The starting design was a nanobody that sat against a bacterial RNA-binding protein, using its three CDR loops and part of its framework. All binding outcomes described here were predictions, drawn from complexes that were themselves modeled rather than measured.

Target sequence: MNECDMRVGSIVLSTQGRDKGNYFLVVAVEKGFVYLADGGMRKLSQPKKKNVRHVSDSGKVVDAIAVKLLAKQKVFDSEVKSALRQFQQESGE

Starting nanobody: EVQLVESGGGLVQPGGSLRLSCAASGVTGPILIAGWFRQAPGKGREFVATHITVGGNRRTNYADSVKGRFTISRDNAGNSVYLQMNSLRAEDTAVYYCLFIVGRGGLTSENIAYWGQGTQVTVSS

In silico complex, binder last:
Amino acid sequence: MNECDMRVGSIVLSTQGRDKGNYFLVVAVEKGFVYLADGGMRKLSQPKKKNVRHVSDSGKVVDAIAVKLLAKQKVFDSEVKSALRQFQQESGE
Amino acid sequence: EVQLVESGGGLVQPGGSLRLSCAASGVTGPILIAGWFRQAPGKGREFVATHITVGGNRRTNYADSVKGRFTISRDNAGNSVYLQMNSLRAEDTAVYYCLFIVGRGGLTSENIAYWGQGTQVTVSS
């Protein structure tokens, strides 16, 4: 089982379901599952649980947000939204 | 039992320097993240700096407000973290907390965060 490829703070692409093609930030990881938010439609307060097989790792980790999440410090939805927007601009997507 | 012992805080004039230290004992897993947060009176706890070691990769990150002035480092054993603070300003006045995140191989929700009790840094004429 491939449970350790994605990390808290990783940017991932959804590959299944209604949100296929959208980028998200991983806010929590369980064995076989990730919890996703984008700071917009999918807010930090109500992350979406997805099977790891239904997301693709972009290879980008937002370290400052990762540290805050793991340390249970406040992260604003606007921080997540900005990080995703910046990533998409840098990747030309 | 994990214990974090902080030192190096104090009173300093603007433009001065301080070096904060935080030593961990009782750690039974890899320290994936070592870092510093700070809290000024009446404000929330603010990210300052972090040193991340995951999967053989080492990365440092700094808050914009301290970039170029503060340097985070870890000793070779990885059980101590330091914050070199140069060109200190009045707005750096805060209680500084060290943070260790001890993991089970990766940056997962099962990692345990440990905090120090804080050390006061006061930058004043």
């Amino acid at each position: 089982m491939n449970e350790c490829d994605m990390r808290v703070g990783s940017i991932v692409l959804s590959t299944q379901g209604r949100d296929k093609g959208n980028y998200f930030l991983v806010v929590a990881v369980e064995k076989g599952f990730v919890y996703l938010a984008d700071g917009g439609m999918r807010k930090l307060s109500q992350p979406k649980k997805k099977n790891v097989r239904h997301v693709s790792d972009s290879g980008k980790v937002v370290d400052a947000i990762a540290v805050k999440l793991l340390a249970k410090q406040k992260v604003f939805d606007s921080e997540v939204k900005s990080a995703l927007r910046q990533f998409q601009q840098e990747s030309g997507e | 039992e994990v214990q974090l012992v902080e030192s190096g805080g104090g009173l300093v004039q603007p433009g001065g320097s301080l070096r904060l230290s935080c030593a961990a004992s009782g750690v039974t897993g890899p320290i994936l993240i070592a870092g510093w947060f700070r809290q000024a009176p009446g404000k929330g706890r603010e990210f300052v700096a972090t040193h991340i070691t995951v999967g053989g990769n080492r990365r440092t990150n700094y808050a914009d407000s301290v970039k170029g002035r503060f340097t985070i480092s870890r000793d070779n054993a990885g059980n101590s973290v330091y914050l070199q603070m140069n060109s200190l300003r009045a707005e750096d006045t805060a209680v500084y907390y060290c943070l260790f995140i001890v993991g089970r191989g990766g940056l997962t929700s099962e990692n345990i965060a440990y905090w120090g009790q804080g050390t006061q840094v006061t930058v004043s004429s």

Residues are numbered sequentially along each chain, not by an antibody scheme. Much of the contact lay on a helical stretch of the target. The binder's Ile33, Phe37, Thr50 and Ile52 gathered around target Val67, while its Arg59 and Asn61 held target Asp63 by a salt bridge and a hydrogen bond. In CDR3, Leu99 rested on target Ala71, and Ile101 and Leu107 on target Leu70. Each variant was made from the best design so far, the current lead, and compared with it.

The first replacement was Ile52Val in CDR2, where isoleucine had packed against target Asp63 and Val67. There was reason to expect stronger binding, and this variant became the current lead. The shorter valine kept Asp63 but lost Val67, and the binder's Ser109 lost a hydrogen bond to the backbone of target Val29. These losses did not explain the gain.

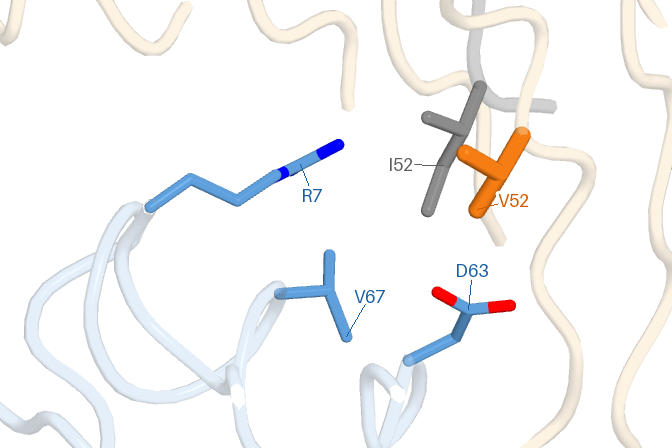
Ile52Val beside target Arg7, Asp63 and Val67, with the old side chain gray, the new one orange and target residues blue. These views use one predicted model apiece and draw its polar contacts as dashes; some don't hold up in repeat predictions, and the text doesn't count them.

Next came Arg59Leu in CDR2 and Asn111Ser in CDR3. Arg59 had formed its salt bridge with target Asp63 while lying near the like-charged target Arg7, and Asn111 had grazed target Leu70. Consider the prediction for this pair: binding worsened greatly, and the lead stood. No reliable pose emerged. Leucine cannot pair with a carboxylate, so the missing bridge was a plausible cause, though the two replacements were not separated.

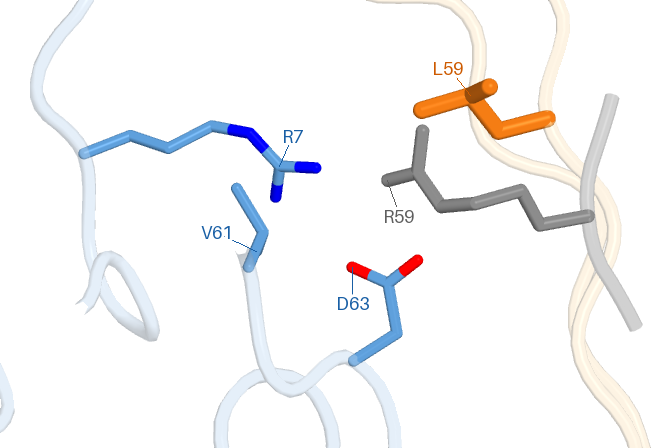
Arg59Leu with target Arg7, Val61 and Asp63.

Val54Asp in CDR2 was combined with Leu107Tyr in CDR3. Val54 had only brushed target Arg7, and Leu107 had no consistent contact in the current lead. The computed verdict was improved binding, and both were carried forward. Asp54 formed a salt bridge with Arg7. Tyr107 spread over target Arg7, Val8, Val61, Ala66 and Leu70, and its backbone hydrogen-bonded to that of Val8. A complementary charge and a broad ring on a largely nonpolar patch could each have helped.

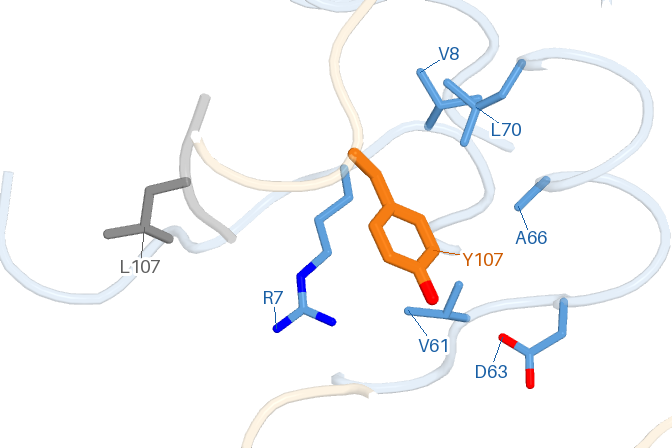
Leu107Tyr among target Arg7, Val8, Val61, Asp63, Ala66 and Leu70.

The following variant carried Thr50Trp in CDR2 and Tyr107Asn. Thr50 had lightly touched target Val67, while Tyr107 covered the patch just described. With these applied, predicted binding was sharply reduced, and both were discarded. The complex could not be placed with confidence. Small, polar asparagine probably could not cover the patch, and tryptophan may have crowded the helix.

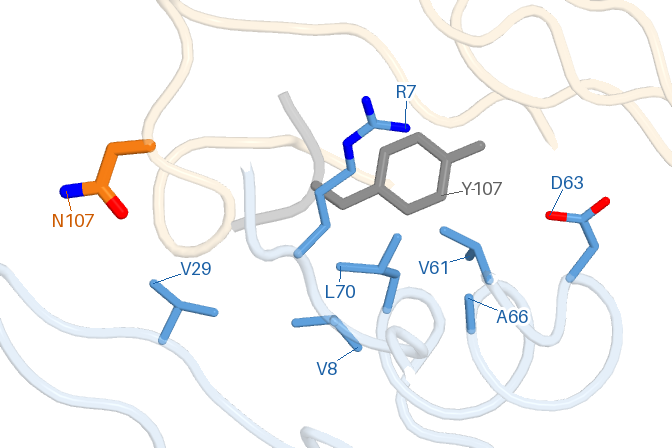
Tyr107Asn with target Arg7, Val8, Val29, Val61, Asp63, Ala66 and Leu70.

Asp54Glu lengthened the side chain paired with target Arg7, and Ile101Val shortened one that packed on target Leu70. The model gave reason to expect weaker binding, so the lead was kept. Glu54 preserved the salt bridge, but Val101 hardly reached Leu70. The thinner hydrophobic contact was the more visible suspect, although glutamate's extra flexibility might also have carried a cost.

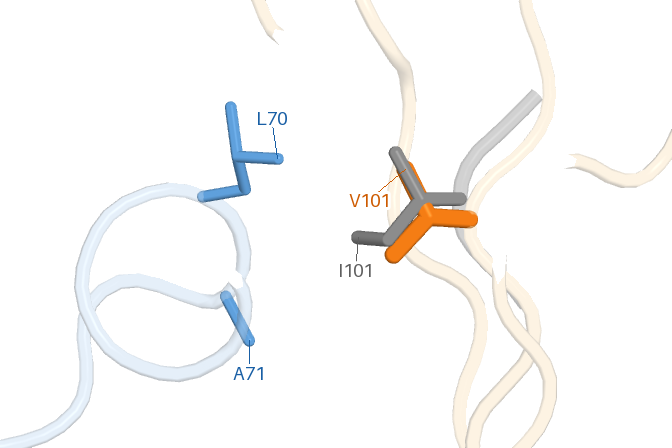
Ile101Val beside target Leu70 and Ala71.

Thr50Gly, Tyr107Phe and Ser109Lys were made together. Thr50 and Ser109 had been in marginal contact with target Val67 and Val29, respectively, and Tyr107 lay across its patch. This combination tended to worsen modeled binding and was set aside. Gly50 made no lasting contact, and Lys109 just reached target Glu30. Phe107 held target Arg7, Ala66 and Leu70 but lost Val61 and Val8, including the backbone hydrogen bond. The loop may have settled less well, but that could not be pinned on the missing hydroxyl.

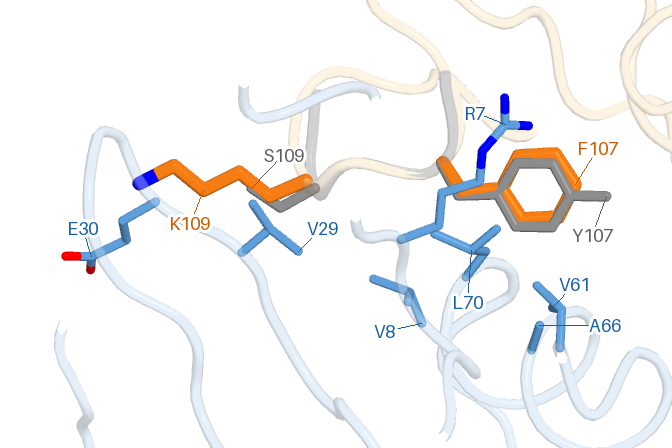
Tyr107Phe and Ser109Lys with target Arg7, Val8, Val29, Glu30, Val61, Ala66 and Leu70.

Another variant joined Val52Asn, Ile101Phe and Tyr107Leu. The old residues had packed on target Asp63, on Leu70 and on the patch around Val8, respectively. The prediction was greatly weakened binding, and the lead did not change. With no trustworthy pose, the cause remained uncertain. Leucine offered less surface than tyrosine, and a rigid ring at 101 might not have fitted where isoleucine did.

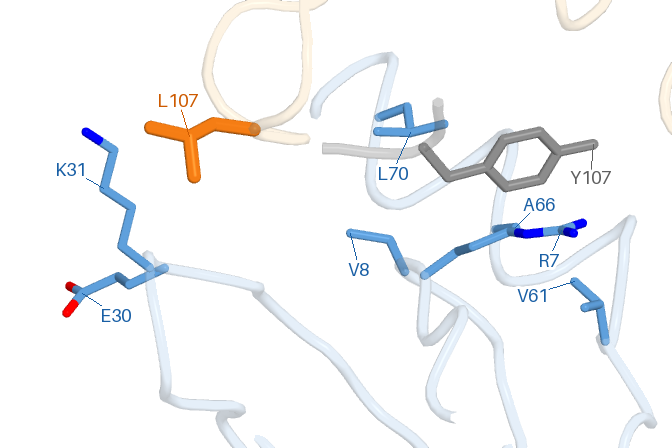
Tyr107Leu with target Arg7, Val8, Glu30, Lys31, Val61, Ala66 and Leu70.

Ile33Lys in CDR1 came with Val52Ile and, in CDR3, Ala113Lys. Ile33 had rested on target Val67 and Val52 on Asp63, while Ala113 had skimmed Leu70 and Ala71. With all three in place, expected binding fell steeply, and none was kept. No dependable pose was found. Both lysines brought charge to positions facing nonpolar helix residues, where shedding water would probably have been costly.

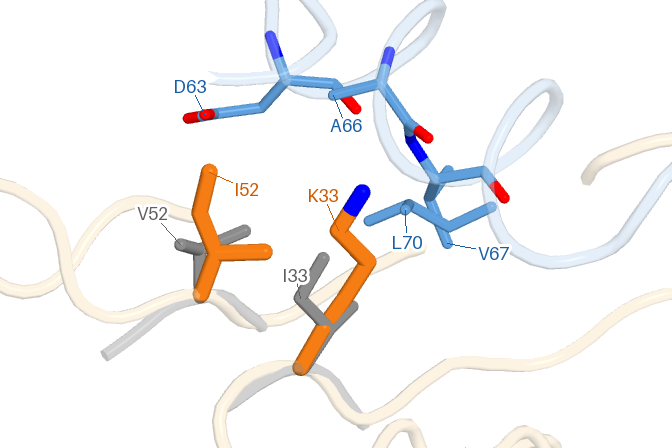
Ile33Lys and Val52Ile near target Asp63, Ala66, Val67 and Leu70.

Arg59Ser and Ile101Leu altered the salt bridge to target Asp63 and the packing on target Leu70. There were grounds to expect far weaker binding, and the lead stayed. The binder adopted a different pose, with Ser59 making no stable contact and Leu101 lying on target Ala64. As with the earlier leucine at 59, losing the bridge may have removed an anchor, though the changed branching at 101 could also have mattered.

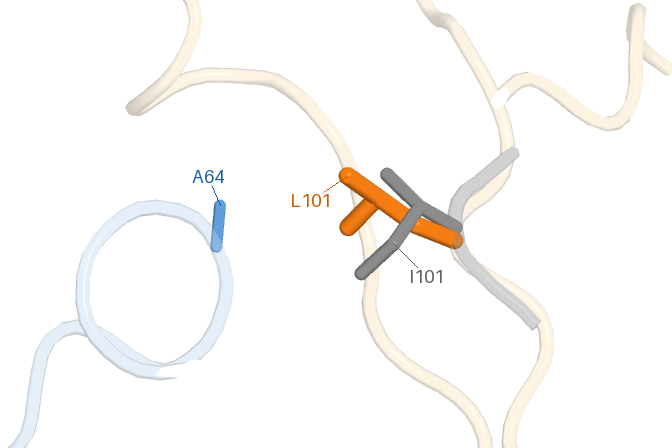
Ile101Leu beside target Ala64.

Asp54Ser was paired with Ala113Leu. Asp54 had bridged to target Arg7, and Ala113 had sat at the edge of target Leu70 and Ala71. Taken together, they worsened predicted binding severely and were dropped. The model yielded no convincing arrangement. Serine gave up the charge pairing, and leucine may have been too bulky so near the helix.

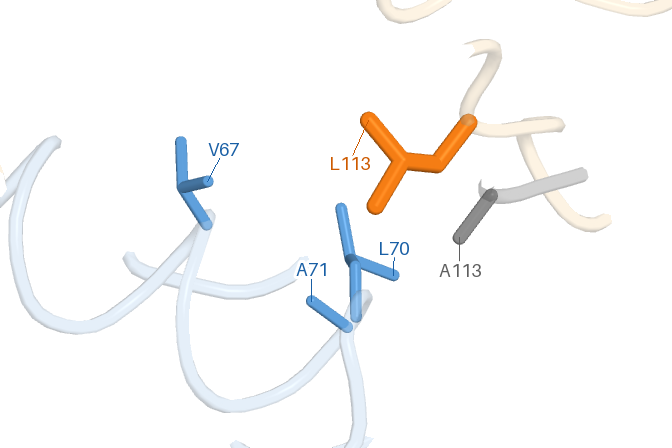
Ala113Leu with target Val67, Leu70 and Ala71.

Ile33Val, Gly55Arg and Gly106Tyr changed one position in each CDR. Ile33 had packed on target Val67, and neither glycine had held a regular contact. The computed call was improved binding, making this the current lead. Val33 kept Val67, Arg55 formed a salt bridge with target Asp5, and both Arg55 and Tyr106 packed on target Arg7, despite the like charges of the arginines. The binder's Thr50 now packed on Val67, and its Asn61 and Tyr107 on Asp63, while framework Phe47 lost target Ala64, Val67 and Lys68. The added contacts around Asp5 and Arg7 plausibly helped, but no single replacement could be credited.

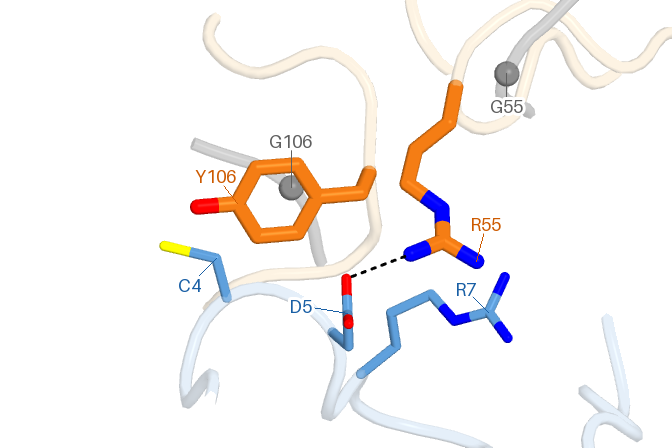
Gly55Arg and Gly106Tyr with target Cys4, Asp5 and Arg7.

Arg55Gly, Ile101Val and Tyr107Leu each shrank a side chain. Arg55 had engaged target Asp5 and Arg7, and Ile101 target Val67 and Leu70. Tyr107 had covered target Val8, Val61, Asp63, Ala66, Val67 and Leu70, also hydrogen-bonding to Asp63. With these applied, modeled binding was much reduced, and the lead held. Gly55 lost its partners, Val101 scarcely touched Leu70, and Leu107 retained only Leu70 and the backbone bond to Val8. Gains elsewhere, including binder Phe47 on target Lys68, apparently could not compensate.

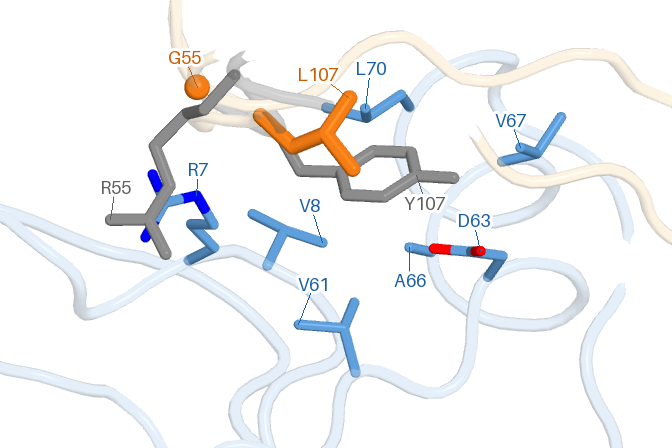
Tyr107Leu and Arg55Gly with target Arg7, Val8, Val61, Asp63, Ala66, Val67 and Leu70.

Asp54Val was tried with Arg104Glu in CDR3. Asp54 had paired with target Arg7, whereas Arg104 had no persistent contact. Weaker binding was expected, and neither was adopted. Val54 merely grazed target Asp63, and Glu104 found no steady partner. Other contacts shifted, with binder Tyr107 leaving target Val67 and Ala113 leaving target Ala71. The lost salt bridge was the likeliest cause, though reversing the charge at 104 might have acted indirectly.

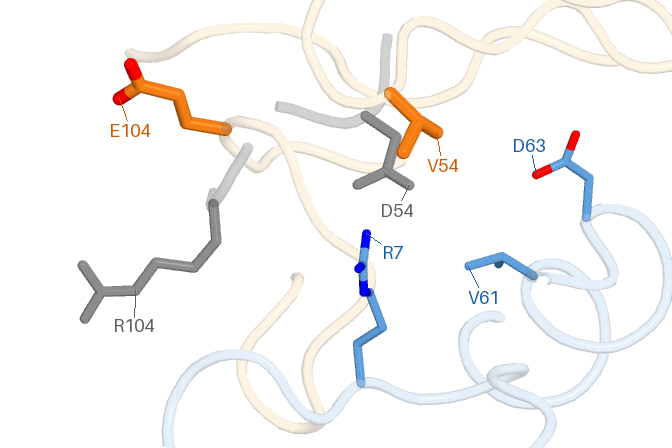
Asp54Val and Arg104Glu with target Arg7, Val61 and Asp63.

Ala113Pro was made alone, at a position that packed on target Ala71. This replacement tended to leave predicted binding alone, so the lead kept alanine. Proline made the same contact, suggesting that the site accepted another compact, nonpolar residue.

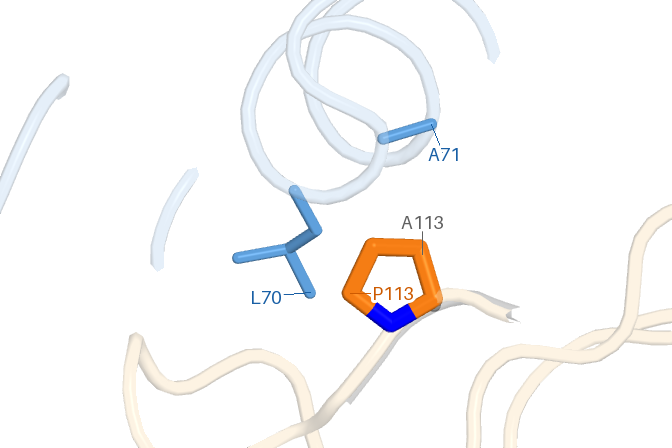
Ala113Pro beside target Leu70 and Ala71.

Val52Ile, Tyr106Thr and Tyr107Phe followed. Val52 had packed on target Asp63, Tyr106 on target Arg7, and Tyr107 across its patch. Binding was computed to be about unchanged, and the lead remained. Ile52 kept Asp63, while Thr106 made only slight contact with Arg7. Phe107 lost Asp63 but retained the nonpolar contacts and the backbone bond to target Val8. In this setting, neither the ring at 106 nor the hydroxyl at 107 seemed essential.

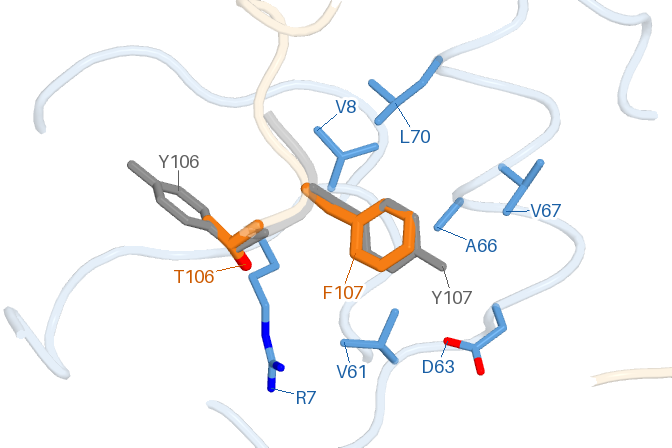
Tyr107Phe and Tyr106Thr with target Arg7, Val8, Val61, Asp63, Ala66, Val67 and Leu70.

Leu99Arg, Tyr107Trp and Ala113Glu all lay in CDR3. Leu99 and Ala113 had both packed on target Ala71, and Tyr107 on its patch. With these introduced, predicted binding dropped greatly, and the variant was not retained. No credible pose resulted. Two charges beside Ala71 probably suited it poorly, and tryptophan may have been oversized.

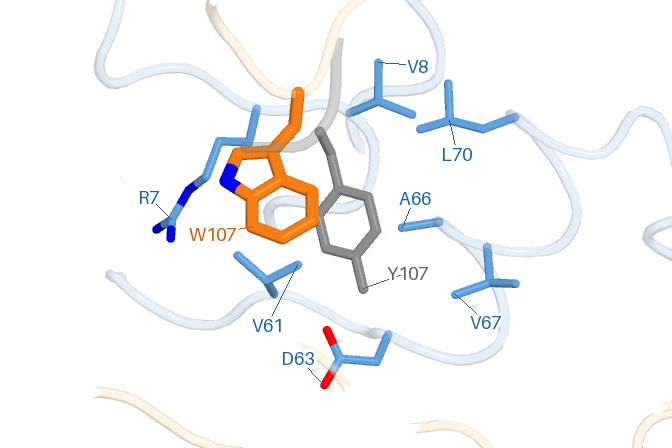
Tyr107Trp with target Arg7, Val8, Val61, Asp63, Ala66, Val67 and Leu70.

The best design overall carried Ile33Val, Ile52Val, Val54Asp, Gly55Arg, Gly106Tyr and Leu107Tyr. Its interface was modeled with confidence, and its predicted binding was far better than that of the start.

Final nanobody: EVQLVESGGGLVQPGGSLRLSCAASGVTGPILVAGWFRQAPGKGREFVATHVTDRGNRRTNYADSVKGRFTISRDNAGNSVYLQMNSLRAEDTAVYYCLFIVGRGYYTSENIAYWGQGTQVTVSS

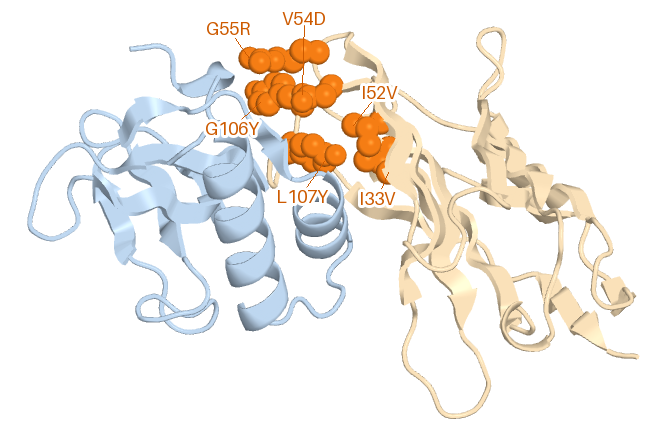
The whole final complex, with the target pale blue, the binder pale orange and side chains differing from the start as orange spheres.

The predictions favored a binder that covered the target's nonpolar surface and matched the charges beside it, although most evidence came from combined replacements. Position 107 suited tyrosine, or in one setting phenylalanine, lying across target Val8, Val61, Ala66, Val67 and Leu70. The helix was best met by binder Val33, Leu99 and Ile101, with compact alanine or proline at 113 and framework Phe37 and Trp115 reaching target Gln73. On the polar side, the favored partners were binder Asp54 for target Arg7, Arg55 for target Asp5, and Arg59 with Asn61 for target Asp63. The predictions argued against removing those salt bridges, replacing Ile101, putting a nonaromatic residue at 107, or placing charges at 33, 99 and 113, where the target offered mainly nonpolar surface.